# Shaping a minibinder for the allosteric domain of LeuA

Our target is a protein from Gemmatimonadota that contains the allosteric, or dimerisation, domain of 2-isopropylmalate synthase, LeuA. The site lies mainly on a set of strands and an adjoining loop, where hydrophobic side chains sit among charged and polar ones.

The target sequence is: MNTSWQDTLARERIRLVEAQLAHGADTRAQAEIALEWKAVEYRGKAAAVGHGAVDLRVCAEATLDALHRLLGARLSFRLVGVKAVRAFDDLVAIVALSVLDPETGGQRRLVGTAPTDDGSLPHGVARAVLNATNRVLGNFLATGE

We start from this 94-residue minibinder: DDDDFDFDFEDEEEFKQVVLSLAEQFLEYAKKGSEENAEGIAEILREFAKKNPNNNSILLDVLKKLIEKVEDNDYPEYVKEFLEELYEYVKENQ

The predicted pose of the binder on its target:
Amino acid sequence: MNTSWQDTLARERIRLVEAQLAHGADTRAQAEIALEWKAVEYRGKAAAVGHGAVDLRVCAEATLDALHRLLGARLSFRLVGVKAVRAFDDLVAIVALSVLDPETGGQRRLVGTAPTDDGSLPHGVARAVLNATNRVLGNFLATGE
Amino acid sequence: DDDDFDFDFEDEEEFKQVVLSLAEQFLEYAKKGSEENAEGIAEILREFAKKNPNNNSILLDVLKKLIEKVEDNDYPEYVKEFLEELYEYVKENQ
């Protein structure tokens, strides 16, 4: 098997350290995501009122918040949509993002997926966000950026 | 309207990216011995074919390459069977 991008990701990728989703008494969903890259931790947070589909969006937004702290002004992603679909006894998160392509100045859509494994919604959504961004970030991070 | 596909594939490349990502997940489930979850992904791809018929030529191309990859590697027999069944379904419903 010759998938050099997977080898690159395994060597120098952003690692998901922590993913949490909590609900307050007022139906406020809150997510906190911790990412690590080159031994530095980047935390992101998001919150919104609601449940169900709001949970998915809050987890994705918290992950993007963490990524933006890592990236600074270099790239900015916007959440287009997030869904969870059932594949028998597991949920698969599907995330769509938008990013401004620096070469064309146009918007580019990115899609990523990840299983939730053991039903952890925030981990699955965070992994799906990271999967979607790998198409843009992989070369950048893998070369020691 | 069917909310399962709110991502509205803007172009053929976006559709291809989603299909390729799900195909990778299909193969990962197969490697883990999770036959039912792999079949679940195949069913998601079948729904994509039903709802996105204008992109079915792209889906057929991806499936053909997946079948070749599976034939060249040591995957369980059901993996090829799922892919071939899906390929024939998409081909018949272009």

Every structure and binding effect we discuss is predicted by computation, and none is measured in a laboratory. The binder meets the target with its N-terminal loop and first two helices. Each variant is built on, and compared with, the best design so far, which we call the template.

## G40S

We begin in the binder's second helix, with serine replacing G40, a glycine that only grazes target A87. The variant ranks worse, and we keep the template. No reliable bound arrangement emerges, so we can only infer that a side chain here crowds the target.

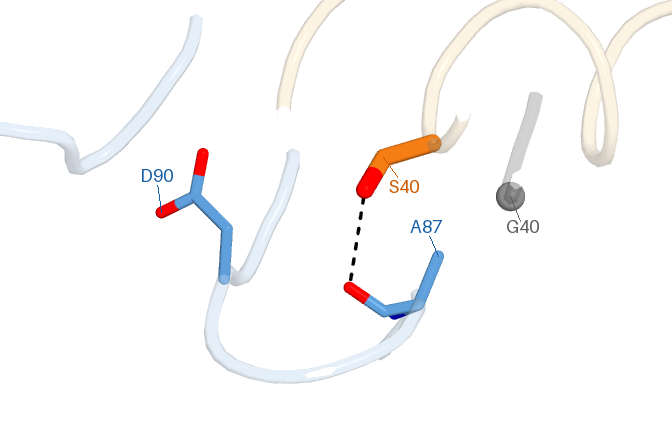
G40S near target A87 and D90, with the old side chain in gray, the new one in orange and target residues in blue. Each close-up shows one of several predicted models, with close polar atoms joined by dashes; some don't hold up in repeat predictions, and the text doesn't count them.

## D3E+L22Y

Binder D3, in the N-terminal loop, hydrogen-bonds through backbone to target K83, while L22, in the first helix, rests against target T113. Enlarging both is predicted to be strongly deleterious, and the pair is dropped. The binder's placement becomes uncertain. Tyrosine may be too bulky, but we cannot divide the blame between the substitutions.

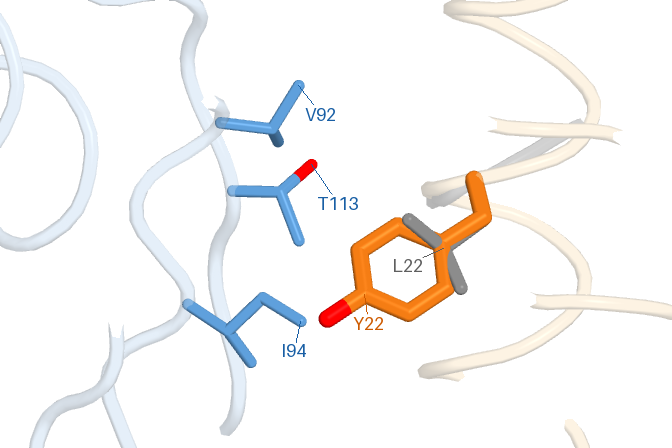
L22Y, with the variant laid onto the earlier design's pose, near target V92, I94 and T113.

## N37D

In the second helix, binder N37 touches target F88 and hydrogen-bonds to target D89, including its backbone. With aspartate, predicted binding is far weaker, so asparagine stays. There is no trustworthy pose to inspect, but the chemistry suggests a reason: we lose a hydrogen-bond donor and put a negative charge beside target D89 and D90.

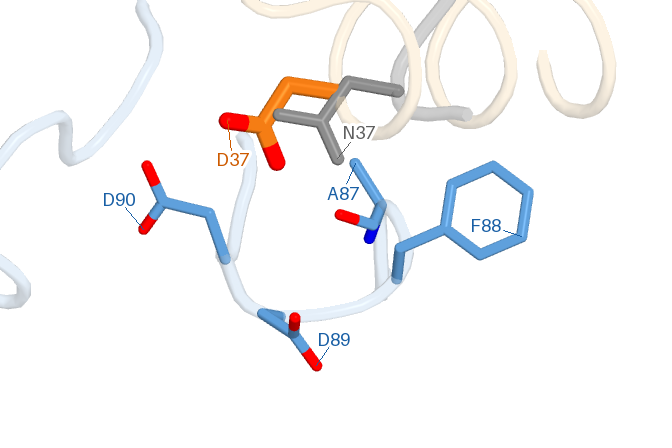
N37D beside target A87, F88, D89 and D90.

## E36M

Next door, binder E36 lies against target F88. Methionine is predicted to be neutral, and the template is unchanged. The pose shifts, bringing binder Q17 against target V111 and taking binder E10 off target R109, yet M36 still touches the same ring. That contact probably relies on the side chain's carbons more than its charge.

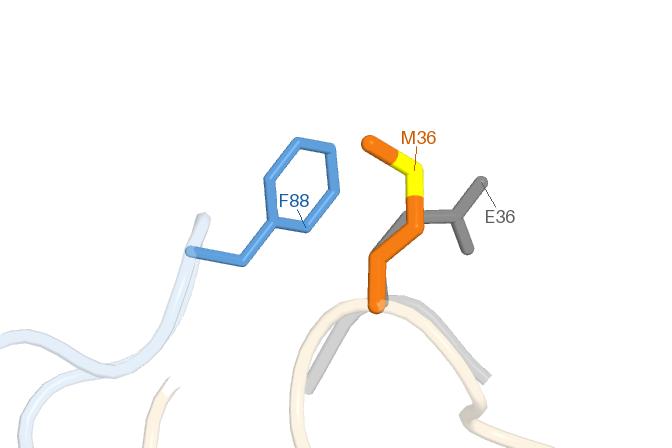
E36M next to target F88.

## Y29F

Binder Y29, in the first helix, hydrogen-bonds to target D90, and phenylalanine removes just its hydroxyl. This is predicted to destabilize the complex greatly, so we retain tyrosine. The model no longer places the binder with confidence. Because the ring is preserved, the lost hydrogen bond is the likeliest explanation.

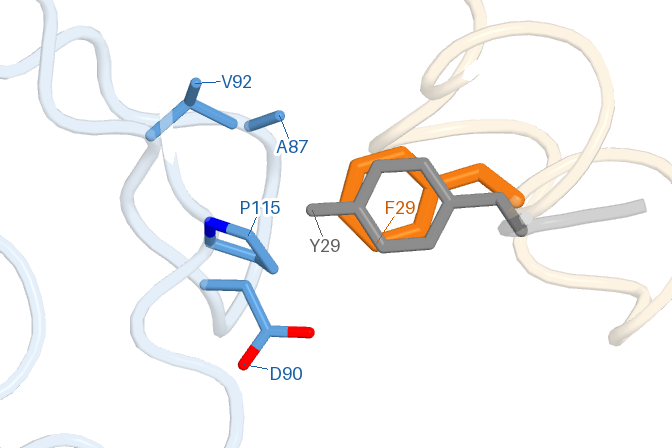
Y29F among target A87, D90, V92 and P115.

## Q25H+K69F

Binder Q25, in the first helix, leans on target P115, whereas K69, in the third, has no persistent contact. Together, histidine and phenylalanine are predicted to strengthen binding, and this variant becomes the template.

H25 hydrogen-bonds to target T113, including its backbone, and nestles against T113, A114 and P115. A flat ring with polar nitrogens plausibly suits that stretch. Meanwhile, F69 reaches target W5 and Q6, and binder F5 settles against target K83 and I94. Neither substitution can claim the gain alone.

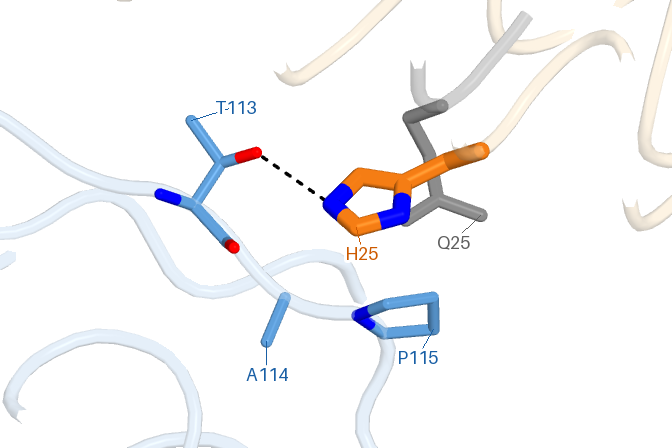
Q25H alongside target T113, A114 and P115.

## F69V

Now we exchange binder F69, which touches target W5 and Q6, for the smaller valine. The variant ranks better, and we carry it forward. V69 meets target M1 in a shifted pose. Binder F5 moves to target V85, while binder D8 and E10 engage target R109, D8 through a backbone hydrogen bond. The benefit may come from this rearrangement more than from valine's own contact.

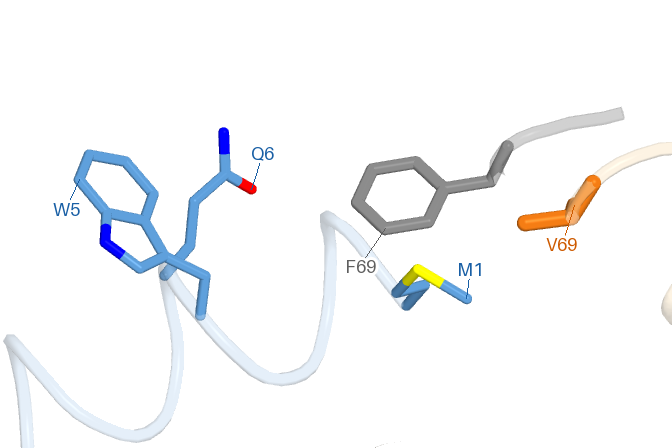
F69V near target M1, W5 and Q6.

## D4P

Back in the N-terminal loop, binder D4 only brushes target K83, A84 and V85. Proline is predicted to be beneficial and joins the template. Its ring sits against target V85, a more natural partner for a hydrocarbon than for a carboxylate. Proline also restricts the backbone, which may hold the loop in a shape suited to the strand.

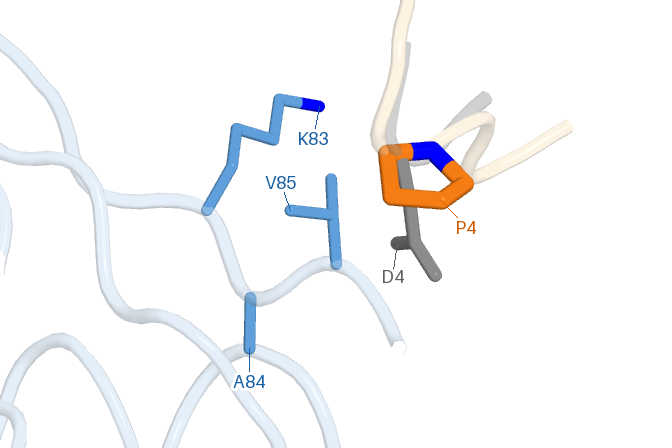
D4P beside target K83, A84 and V85.

## D3E

Here we lengthen binder D3 on its own, at the backbone hydrogen bond to target K83. Predicted binding is much weaker, and aspartate remains. E3 scarcely reaches K83, and binder F7 loses that residue too, while binder V18 leaves target I94. The shorter side chain may help set the loop's geometry. This substitution could account for the earlier result with D3E+L22Y, leaving the effect of L22Y unknown.

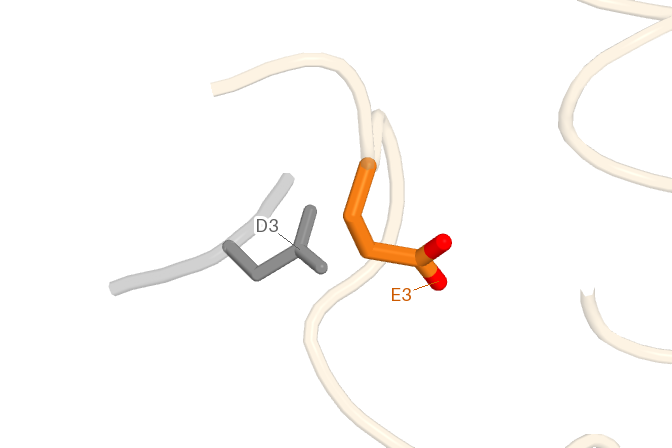
D3E, with the old binder laid onto the new pose and no target residue close enough to be drawn.

## V69F

In the current template, binder V69 no longer has a lasting contact with the target, and we put phenylalanine back. The change is predicted to be neutral, so valine stays. F69 finds no lasting partner either. Valine's earlier advantage therefore seems to depend on context, and this position looks peripheral.

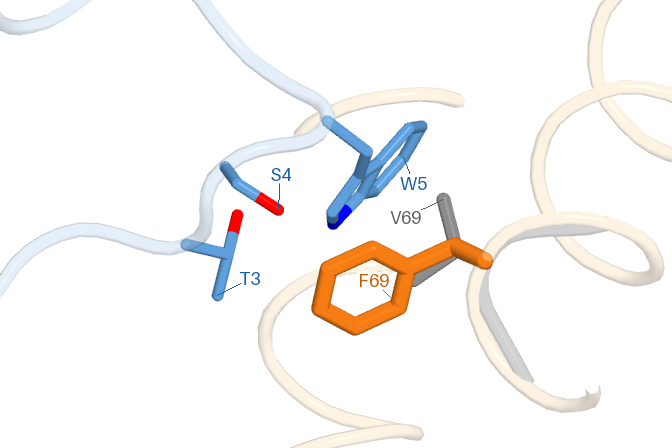
V69F near target T3, S4 and W5.

## F7I

Binder F7 reaches from the loop across target K83, I94 and A96. Isoleucine is predicted to weaken binding, and we do not adopt it. I7 keeps K83 and I94 but misses A96, and binder D8 loses its backbone hydrogen bond to target R109. New hydrogen bonds elsewhere do not compensate. The broad aromatic ring probably covers this patch better than a compact, branched side chain.

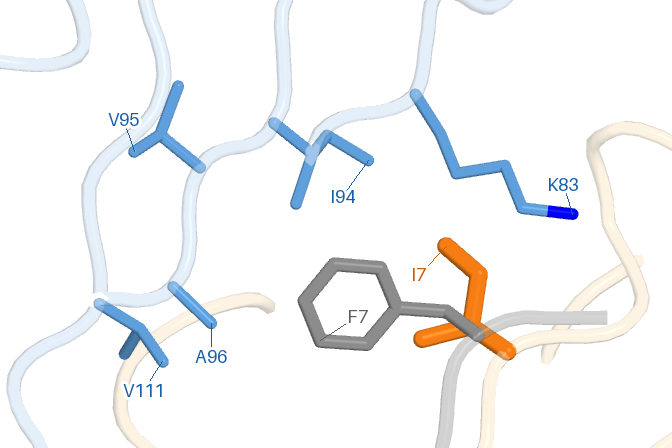
F7I facing target K83, I94, V95, A96 and V111.

## N37R

Binder N37 now hydrogen-bonds to target D89 and the backbone of A87, while touching F88. We try arginine beside this acidic loop. The variant ranks far worse and is set aside.

R37 does form salt bridges, with target D90 and D117. However, the asparagine's contacts disappear, binder Y29 loses target D90, and binder E36 and I41 leave target F88 and A87. With both aspartate and arginine unfavorable, a short, neutral amide seems to fit best.

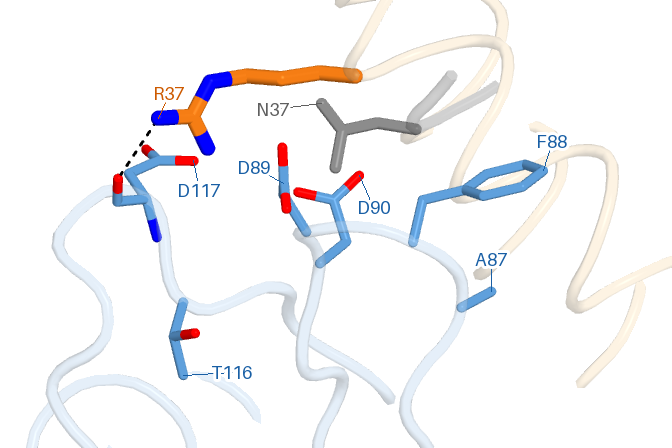
N37R among target A87, F88, D89, D90, T116 and D117.

## F7I+N37R

We combine those substitutions, altering binder F7 on target K83, I94 and A96, and binder N37 at target A87, F88 and D89. The pair is predicted to weaken binding sharply, leaving the template as it is. I7 retains only target I94, R37 turns to target D117, and the bond from binder Y29 to target D90 is again missing. Each substitution is unfavorable alone, and nothing suggests that one rescues the other.

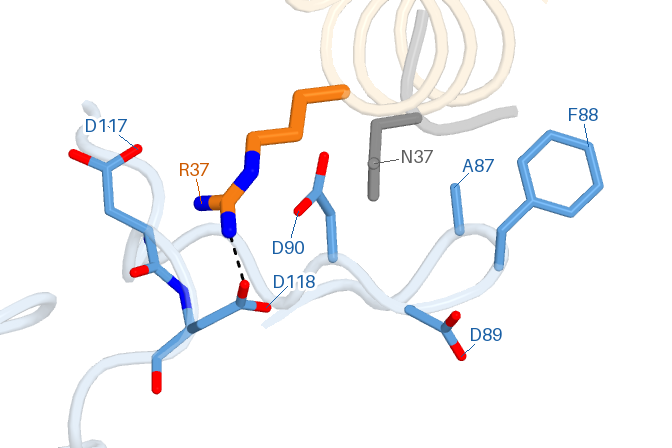
N37R in the combined variant, near target A87, F88, D89, D90, D117 and D118.

## K51V

Binder K51, in the second helix, makes no sustained contact with the target. Valine here is predicted to be highly deleterious, so lysine is kept. V51 makes no such contact either, yet binder E36 and N37 lose target F88, and E36 comes close to the like charge of target D89. Local contacts do not explain this. Valine's poor helix propensity may disturb the binder itself.

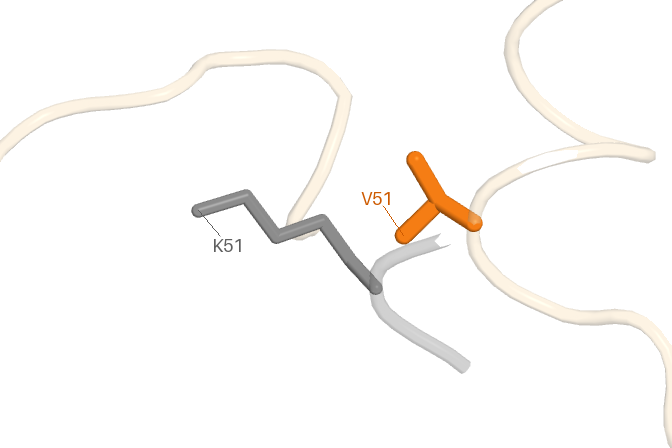
K51V, with no target residue near enough to be drawn.

## G40S

We revisit serine on the present template, where binder G40 lightly touches target R86, A87 and F88. The variant ranks much worse, and glycine stays. S40 hydrogen-bonds to target D90 and the backbone of A87, but binder Y29 loses D90 and binder E36 loses target F88. As we suspected before, even a small side chain seems to disrupt the close fit here.

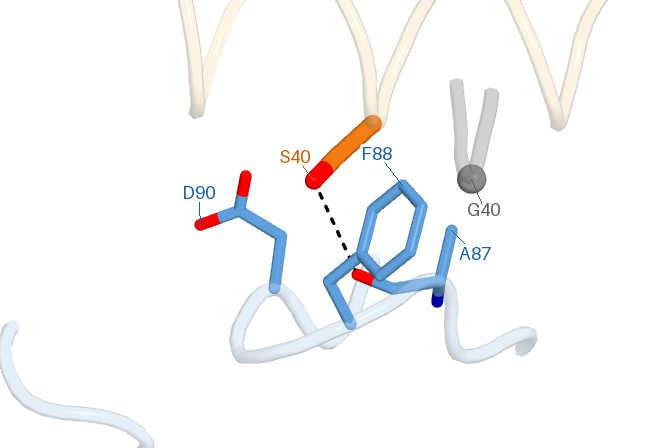
G40S against target A87, F88 and D90.

## E36K

This substitution reverses the charge of binder E36, which rests on target F88. Predicted binding is essentially unchanged, and we stay with glutamate. K36 touches the same ring. Glutamate, methionine and lysine all offer a flexible run of carbons, which appears to be enough.

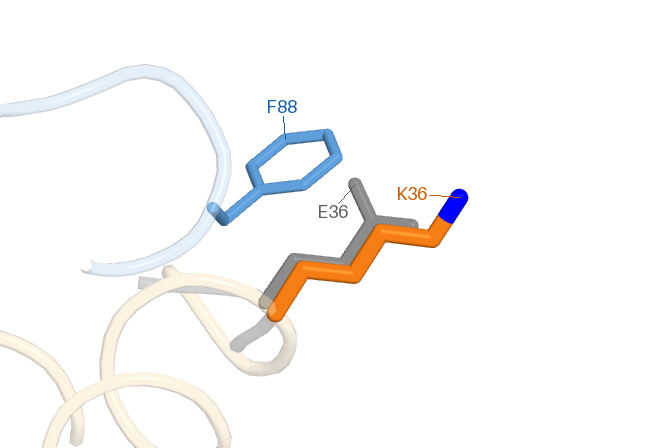
E36K next to target F88.

## E14Y

In the first helix, binder E14 forms a salt bridge with target R109 and touches target V111. Tyrosine is predicted to destabilize the complex markedly, and it is not carried forward.

Y14 spreads over target V80, A96, L97, R109 and V111, and hydrogen-bonds to the backbone of L97. Binder D11 takes up a salt bridge with R109, but binder D8 and E10 lose that arginine, and binder P4 leaves target V85. The ring probably gains its contacts by displacing the N-terminal loop.

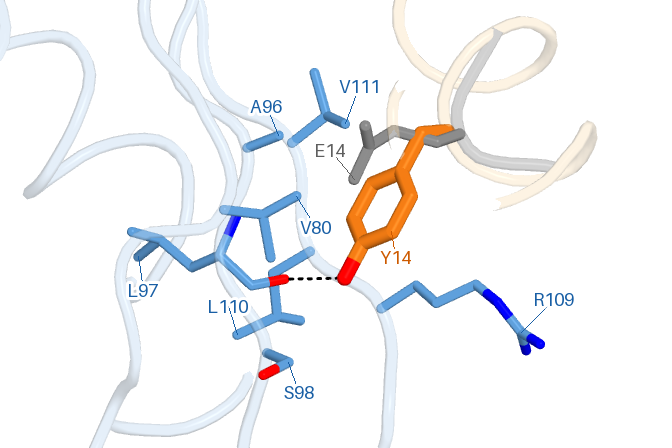
E14Y, with the old binder laid onto the new pose, near target V80, A96, L97, R109 and V111.

## The resulting design

The best design carries D4P+Q25H+K69V. It ranks far better than our starting point, and its interface is predicted with confidence.

Its sequence is: DDDPFDFDFEDEEEFKQVVLSLAEHFLEYAKKGSEENAEGIAEILREFAKKNPNNNSILLDVLKKLIEVVEDNDYPEYVKEFLEELYEYVKENQ

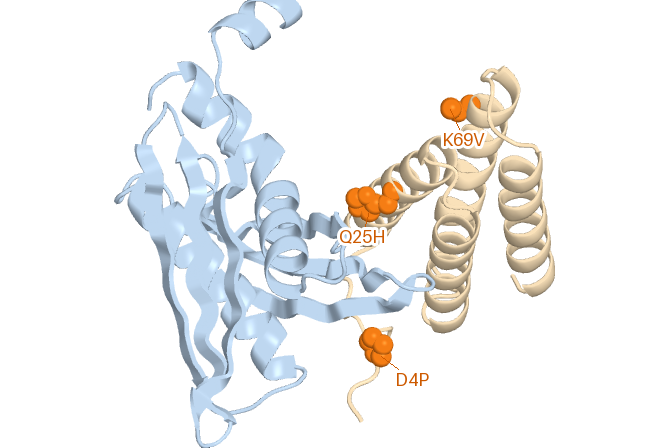
The final complex, with the target in pale blue, the binder in pale orange and side chains that differ from the start as orange spheres.

## What this target wants

Along the strands, the predictions favor a well-seated binder loop: aspartate at position 3 by target K83, proline at 4 against target V85, and phenylalanine at 7 across target K83, I94 and A96. Binder V18, L22, I41, I44 and F48 extend the hydrophobic contact, though none is tested alone.

From the first helix, they favor glutamate at 14 for target R109 and tyrosine at 29, with its hydroxyl, for target D90. Histidine at 25 fits target T113 and P115, although its benefit is never isolated. Around target A87, F88 and D89, they favor asparagine at binder position 37 and glycine at 40. Binder positions 36 and 69 are more forgiving among the residues tried.

The predictions argue against lengthening binder D3, shrinking F7, charging position 37, giving G40 a side chain, or placing tyrosine at 14 or valine at 51. New contacts can look attractive, but on this target they repeatedly come with weaker predicted binding when established ones are displaced.